# Substitutions in a minibinder against ImmR

The target was the HTH-type transcriptional regulator ImmR from Bacillota.

Target sequence: MKFSERIRILRKERGITQKETAAGLGIGYRAYQCYELNQRYPDIHGLINIANFFGVSLDYLVGLSDVRERQ

Starting binder sequence: SLMTKKQMIDELRRRYPDNADKAQIIIDIIKSQDTDRQAQEFFDTIVDKFAKYVLRAALASGDEAAIAAKKASQ

Co-folded model of the target and the binder:
């Protein structure tokens, strides 16, 4: 399961919109849409910001682990 | 030292020939970075985690060949 699919699932679990998620991350709505559409990919700083926002491990976020907990 | 994206990709393929699917995830992200510097920051952050993943998977399976390959690629 790839990055775009993982962030979509995490957002839906919180019951928030893409617009609300972008606002919470401090990024543009269109930039966030591109992430969920697998059209763009953030740099490492953007990945860490997203991981912190959703409270998941970087490993989970990028697809290296199925374990959400940070270690 | 600063690597090019090609050097990072070649290194991942050399080190982890038996983990092609997971290595490809990392490679695709490296290719998606705007600059070699941004790719390097990602590479430095994630490659250590990938090495640990590969070793843990090999130990769980008891695969002596995979364990030896991981050690040789350090």
């Amino acid at each position: 399961m790839k990055f775009s699919e993982r962030i979509r699932i995490l957002r839906k679990e919180r019951g928030i919109t893409q617009k609300e998620t972008a606002a919470g991350l401090g990024i543009g709505y269109r930039a966030y849409q591109c992430y969920e559409l697998n059209q763009r990919y953030p740099d490492i700083h953007g990945l860490i910001n997203i991981a912190n926002f959703f409270g998941v491990s970087l490993d989970y976020l990028v697809g290296l682990s199925d374990v959400r907990e940070r270690q | 030292s600063l690597m090019t994206k090609k050097q990072m990709i070649d290194e991942l393929r050399r080190r982890y020939p038996d983990n092609a699917d997971k290595a490809q995830i990392i490679i695709d992200i490296i290719k998606s970075q705007d600059t070699d510097r941004q790719a390097q920051e990602f590479f430095d952050t994630i490659v250590d985690k990938f090495a640990k993943y590969v070793l843990r998977a090999a130990l769980a399976s008891g695969d002596e060949a995979a364990i030896a390959a991981k050690k040789a690629s350090q």

All structures and binding effects described here were computed, and none was measured.

## Step 1: p.Tyr53Leu

The binder substitution p.Tyr53Leu was expected to strengthen the complex. In binder helix 3, tyrosine had only grazed target Leu64, whereas leucine rested against target Asp59. Binder Lys22 moved its hydrogen bond from the backbone of target Gly63 to that of Leu64, which also gained binder Ile25 as a partner and lost binder Phe50. The smaller side chain perhaps let the helices settle differently. This variant became the incumbent, the design to beat.

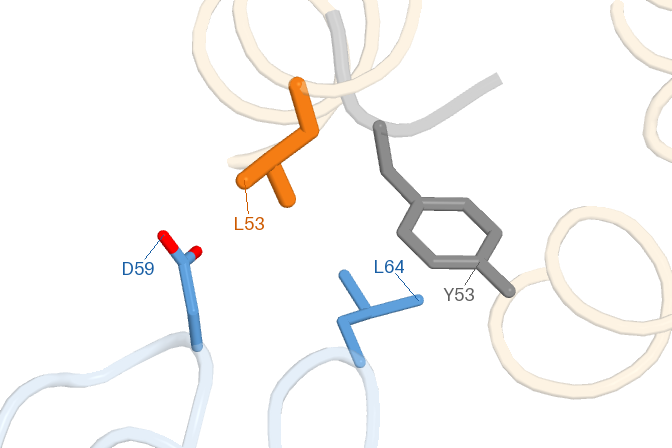
Binder p.Tyr53Leu beside target Asp59 and Leu64, with the old side chain gray, the new one orange and target residues blue. Throughout, dashed lines are the polar contacts of just the one model drawn; a bond that most other predictions lack is treated as absent in the text.

## Step 2: p.Lys70Ala

With p.Lys70Ala, predicted affinity was maintained. Neither side chain at this helix 4 position made a lasting contact with the target, which probably explained the indifference. The incumbent kept Lys70.

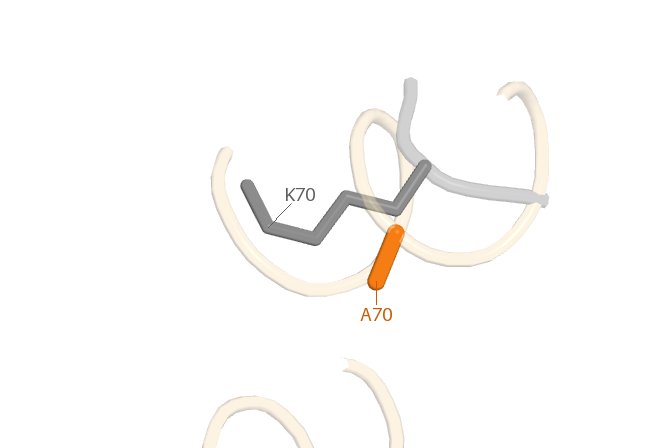
Binder p.Lys70Ala, with no target residue near enough to draw.

## Step 3: p.Gln33Phe, p.Ile46Arg and p.Lys49Arg

Benchmarked against the incumbent, the variant with p.Gln33Phe, p.Ile46Arg and p.Lys49Arg ranked far lower for predicted binding. It could not be placed reliably on the target. Binder Gln33 had hydrogen-bonded to the backbone of target Pro42, binder Ile46 had met target Leu58 and Leu64, and binder Lys49 had shared Leu58. A charge among those leucines was plausibly costly, but no substitution was isolated.

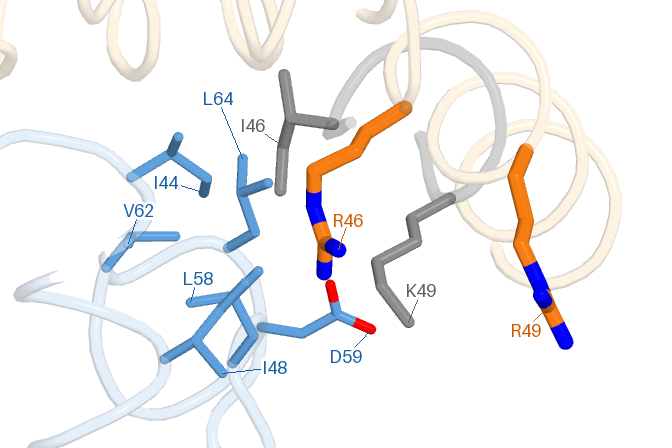
Binder p.Ile46Arg and p.Lys49Arg overlaid on the earlier pose, near target Leu58, Asp59, Val62 and Leu64.

## Step 4: p.Glu41Arg

The thing to know about p.Glu41Arg was that it weakened the modelled interaction. Glutamate in binder helix 3 had hydrogen-bonded to target His45, while arginine only brushed target Ile44 and His45. The histidine seemed to favor a hydrogen-bond acceptor, a role arginine's side chain could not fill.

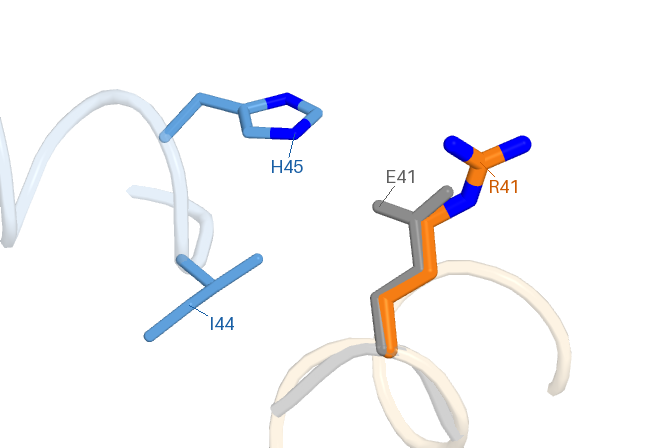
Binder p.Glu41Arg beside target Ile44 and His45.

## Step 5: p.Gln33Met

Predicted binding after p.Gln33Met was worse than the incumbent's. From its binder loop, methionine lay against target Tyr41 and Asp43 but lost glutamine's hydrogen bond to the backbone of target Pro42. Since the side chains were similar in size, the missing amide was the likely cause.

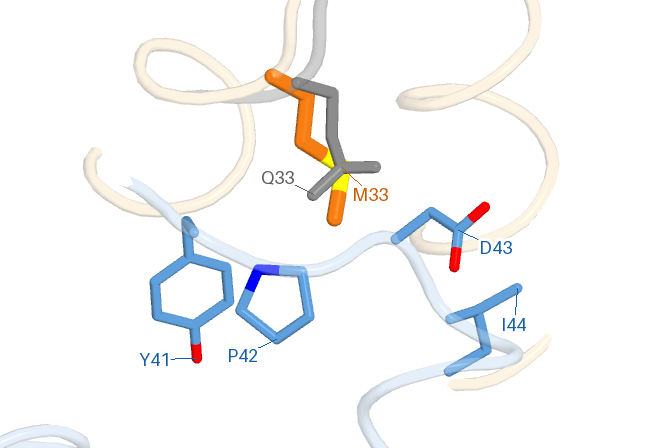
Binder p.Gln33Met beside target Tyr41, Pro42, Asp43 and Ile44.

## Step 6: p.Gln38Arg

The substitution p.Gln38Arg was expected to weaken the complex. Glutamine in binder helix 3 had leaned on target Asp43, and arginine formed a salt bridge with it. That apparent gain did not explain the result, although in general a salt bridge need not repay the cost of stripping water from its charges.

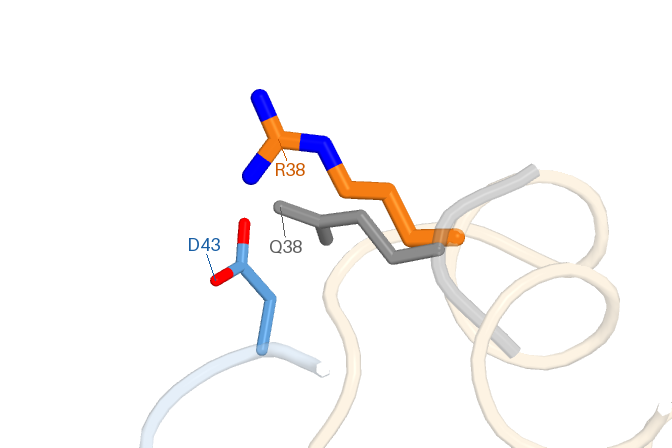
Binder p.Gln38Arg beside target Asp43.

## Step 7: p.Ala23Ser, p.Glu41Ile and p.Thr45Ile

With p.Ala23Ser, p.Glu41Ile and p.Thr45Ile, computed affinity worsened greatly. Both new isoleucines met target Ile44, but the hydrogen bond to target His45 disappeared, the pose shifted, and binder Ile46 left target Leu64. Binder position 23 stayed outside the interface. The lost bond may have contributed, as in step 4.

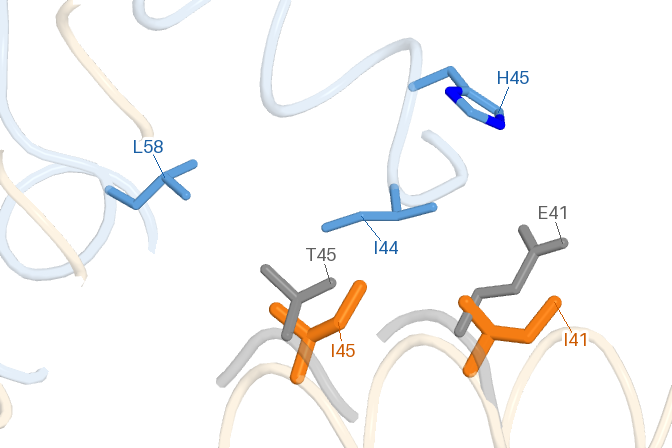
Binder p.Thr45Ile and p.Glu41Ile beside target Ile44, His45 and Leu58.

## Step 8: p.Ile25Ala

Against the incumbent, the p.Ile25Ala variant ranked about equally for predicted binding. Isoleucine in binder helix 2 had covered target Leu64, while alanine scarcely reached target Val62. New contacts of binder Ile26 with Val62 and binder Phe50 with Leu64 perhaps compensated. The incumbent kept Ile25.

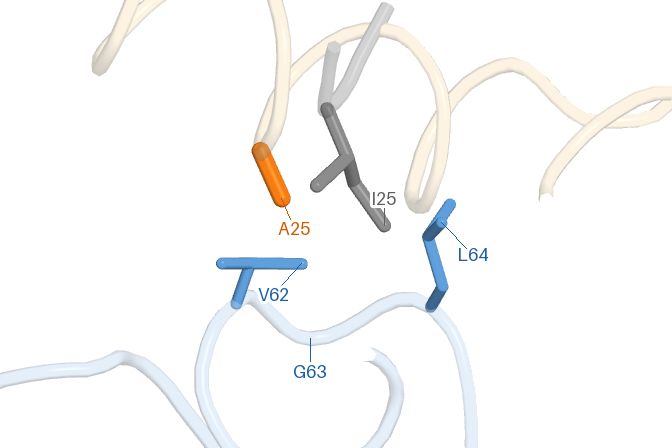
Binder p.Ile25Ala beside target Val62, Gly63 and Leu64.

## Step 9: p.Asp48Pro, p.Lys49Ile and p.Ser73Asn

Together, p.Asp48Pro, p.Lys49Ile and p.Ser73Asn greatly strengthened the modelled interaction. In binder helix 3, Lys49 had lain against target Leu58, whereas Ile49 sat against target Asp59. Binder Gln33 regained target Asp43, binder Phe50 regained target Leu64, and binder Lys22 returned its hydrogen bond to target Gly63.

Binder positions 48 and 73 made no lasting target contact before or after. A snugger fit of isoleucine was therefore one plausible cause, though proline might also have reshaped the helix. All three substitutions were carried forward in the new incumbent.

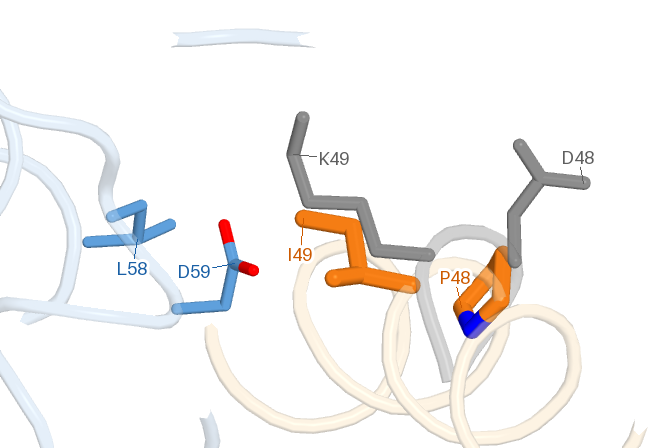
Binder p.Lys49Ile and p.Asp48Pro beside target Leu58 and Asp59.

## Step 10: p.Ser32Trp, p.Gln33Phe and p.Glu41Leu

Predicted binding after p.Ser32Trp, p.Gln33Phe and p.Glu41Leu was far worse than the incumbent's, and no dependable arrangement of the complex emerged. Binder Ser32 had touched target Tyr41, while the other two positions had supplied hydrogen bonds to target Pro42 and His45. Removing those bonding groups while adding bulk was a likely explanation.

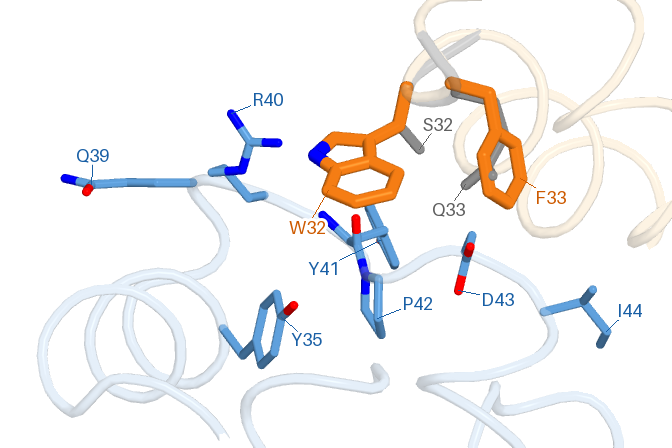
Binder p.Gln33Phe and p.Ser32Trp overlaid on the earlier pose, near target Arg40, Tyr41, Pro42 and Asp43.

## Step 11: p.Ile29Ser, p.Ser32Pro and p.Gln38Ser

The combination of p.Ile29Ser, p.Ser32Pro and p.Gln38Ser was expected to weaken the complex severely. Its binding geometry was uncertain. Binder Ile29 had spanned target Tyr41 and Val62, binder Ser32 had shared that tyrosine, and binder Gln38 had only skimmed target Asp43. Lost hydrophobic cover or a proline disturbing helix 2 could have been responsible.

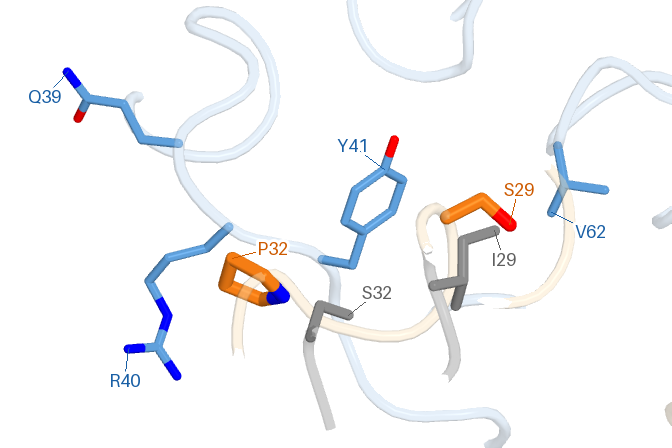
Binder p.Ile29Ser and p.Ser32Pro overlaid on the earlier pose, near target Tyr41 and Val62.

## Step 12: p.Ile49Phe

With p.Ile49Phe, predicted affinity worsened. Isoleucine had rested against target Asp59, but phenylalanine found no stable partner. Hydrophobicity alone thus appeared insufficient here, and the compact, branched shape probably fitted better than a ring.

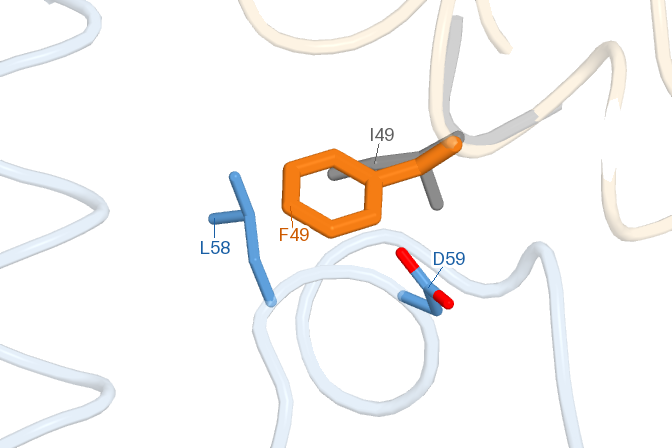
Binder p.Ile49Phe beside target Leu58 and Asp59.

## Step 13: p.Ala20Pro, p.Gln33Glu and p.Thr45Ile

Compared with the incumbent, the variant with p.Ala20Pro, p.Gln33Glu and p.Thr45Ile ranked lower for computed binding. Binder Glu33 stayed against target Asp43 but lost the backbone bond to target Pro42. Binder position 45 still met target Ile44, and position 20 remained outside the interface. Exchanging a donor for a negative charge beside an aspartate was a plausible cause, though it was not tested alone.

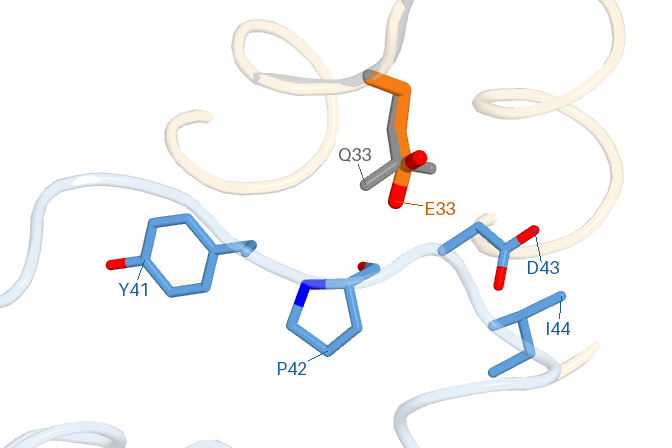
Binder p.Gln33Glu beside target Tyr41, Pro42, Asp43 and Ile44.

## Step 14: p.Lys22Ile, p.Ile29Tyr and p.Gln33Met

The main point about p.Lys22Ile, p.Ile29Tyr and p.Gln33Met was that they sharply weakened the predicted interaction, leaving no trustworthy pose. The binder gave up the side chains that had bonded to the target backbone at Gly63 and Pro42. Tyrosine may also have crowded the space that isoleucine had filled between target Tyr41 and Val62.

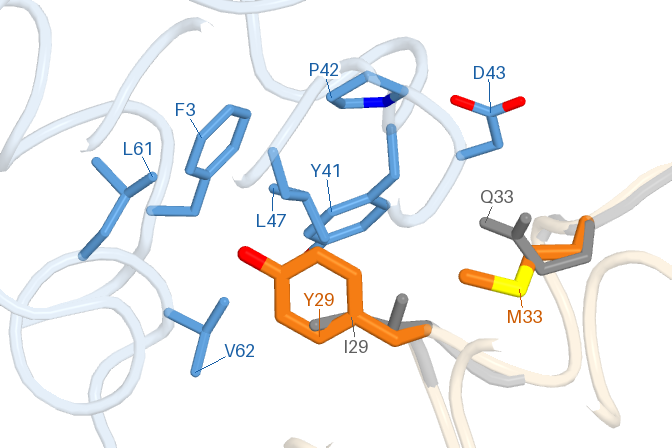
Binder p.Ile29Tyr and p.Gln33Met overlaid on the earlier pose, near target Tyr41, Pro42, Asp43 and Val62.

## Step 15: p.Ile26Trp, p.Glu41Thr and p.Ile49His

Modelled binding after p.Ile26Trp, p.Glu41Thr and p.Ile49His was far worse than the incumbent's. In binder helix 2, Trp26 kept target Leu64 and added Val62, while binder His49 hydrogen-bonded to target Asp59. However, the bonds to target His45 and Gly63 vanished, and binder Ile46 lost target Leu58 and Leu64. The new contacts apparently could not make up for these losses.

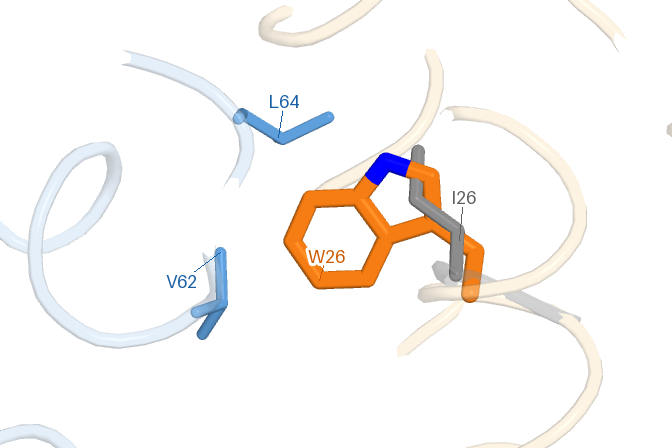
Binder p.Ile26Trp beside target Val62 and Leu64.

## Step 16: p.Ser32Arg

The substitution p.Ser32Arg was expected to leave binding about unchanged. From binder helix 2, arginine kept serine's contact with target Tyr41 and hydrogen-bonded to the side chain and backbone of target Asn38. Meanwhile, binder Gln33 lost target Asp43 and binder Leu53 lost a contact with target Leu64, possibly cancelling the gain. The incumbent kept Ser32.

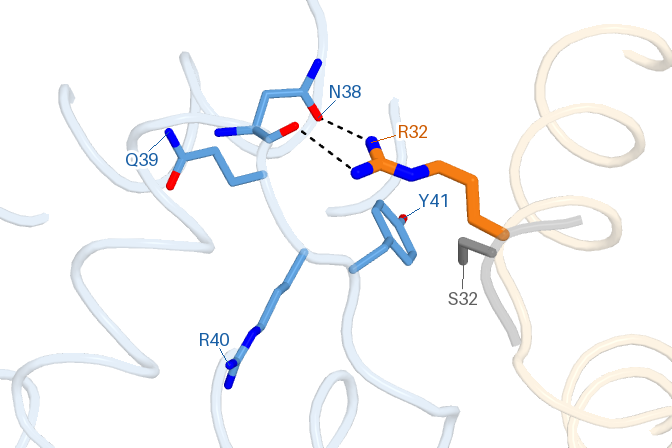
Binder p.Ser32Arg beside target Asn38, Gln39, Arg40 and Tyr41.

## Step 17: p.Ile25Lys, p.Gln33Met and p.Glu41Leu

With p.Ile25Lys, p.Gln33Met and p.Glu41Leu, predicted affinity fell steeply, and the binder's placement became unreliable. Lysine put a charge where isoleucine had met target Leu64, and the other substitutions removed the groups bonding to target Pro42 and His45. Steps 4 and 5 suggested that those losses accounted for part of the decline.

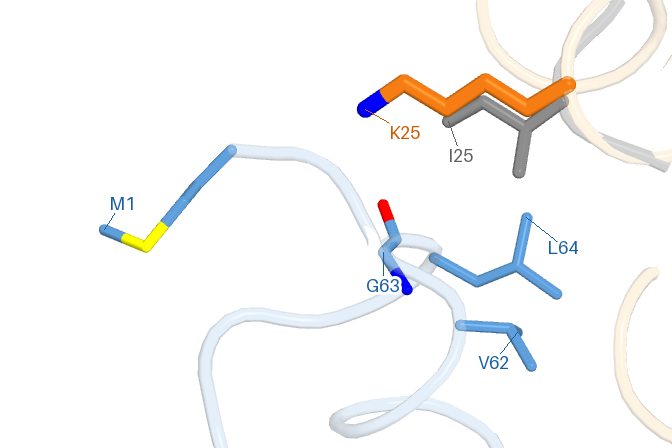
Binder p.Ile25Lys overlaid on the earlier pose, near target Val62, Gly63 and Leu64.

## Step 18: p.Gln33Gly, p.Thr45Trp and p.Arg56Leu

Set against the incumbent, the variant with p.Gln33Gly, p.Thr45Trp and p.Arg56Leu ranked far lower for predicted binding. Glycine abandoned target Pro42 and Asp43, while tryptophan kept target Ile44 and extended to Leu58. Binder position 56 had no lasting target contact either way. Losing the loop's attachment probably hurt, and the larger ring may have added strain.

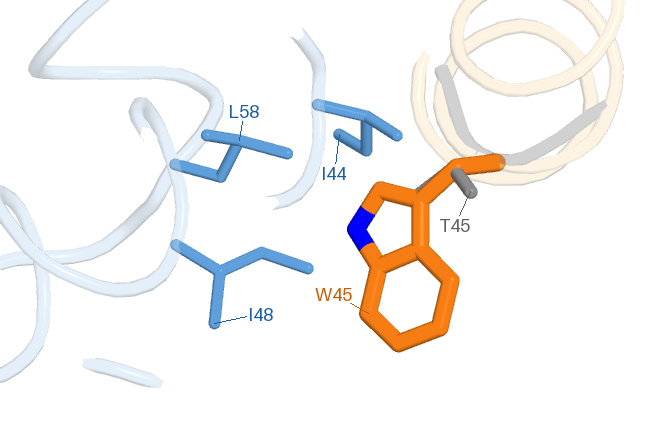
Binder p.Thr45Trp beside target Ile44, Ile48 and Leu58.

## Step 19: p.Lys22Phe, p.Phe42Gly and p.Thr45Met

Computed binding after p.Lys22Phe, p.Phe42Gly and p.Thr45Met was far worse than the incumbent's, with no convincing bound structure. Binder Lys22 had bonded to target Gly63, binder Phe42 had covered target Ile44 and Leu47, and binder Thr45 had shared Ile44. Glycine plausibly left a cavity and loosened helix 3, but its share of the effect was unknown.

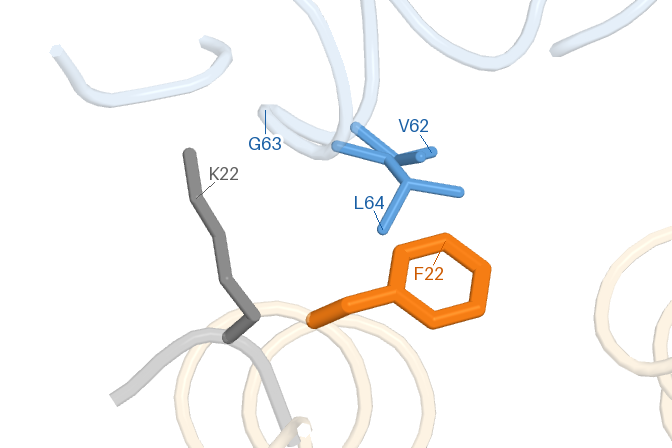
Binder p.Lys22Phe beside target Val62, Gly63 and Leu64.

## The resulting design

The best design was the incumbent from step 9, carrying p.Asp48Pro, p.Lys49Ile, p.Tyr53Leu and p.Ser73Asn. It ranked far above the start for predicted binding, and its interface was modelled with confidence.

Final binder sequence: SLMTKKQMIDELRRRYPDNADKAQIIIDIIKSQDTDRQAQEFFDTIVPIFAKLVLRAALASGDEAAIAAKKANQ

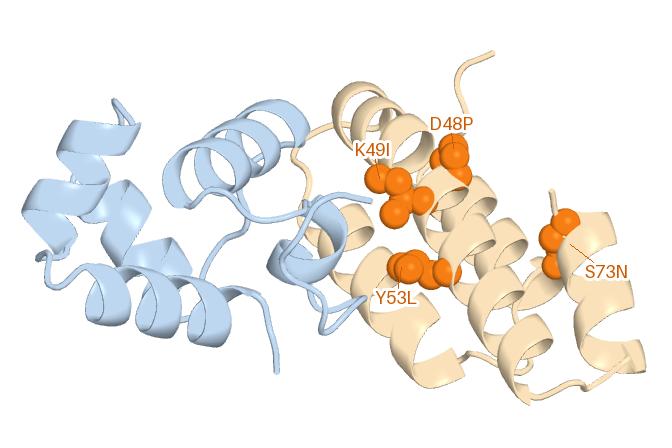
The whole final complex, with the target pale blue, the binder pale orange and side chains that differ from the start as orange spheres.

## What the predictions favored against ImmR

The predictions favored a hydrophobic face built from binder helices 2 and 3. Binder Ile29 met target Tyr41 and Val62, binder Phe42 met target Ile44 and Leu47, and binder Ile46 met target Leu58 and Leu64. Binder Ile25, Ile26 and Phe50 also gathered around Leu64, while binder Thr45 adjoined Ile44. Support for this face came from contacts and combined substitutions, so individual requirements remained uncertain.

Single substitutions gave firmer guidance. They favored binder Gln33, whose amide bonded to the backbone of target Pro42, and binder Glu41, whose carboxylate bonded to target His45. Binder Lys22 added a bond to the backbone of target Gly63 but was never varied alone. Near target Asp59, medium aliphatic side chains outranked aromatic ones, with isoleucine preferred at binder position 49 and leucine at 53.

Binder Ala25, Arg32 and Ala70 were each tolerated without predicted gain. The predictions argued against arginine at binder positions 38 and 41, against combinations that put charge, cavities or large rings into the hydrophobic face, and against trading the hydrogen bonds of binder Gln33 and Glu41 for extra nonpolar contact.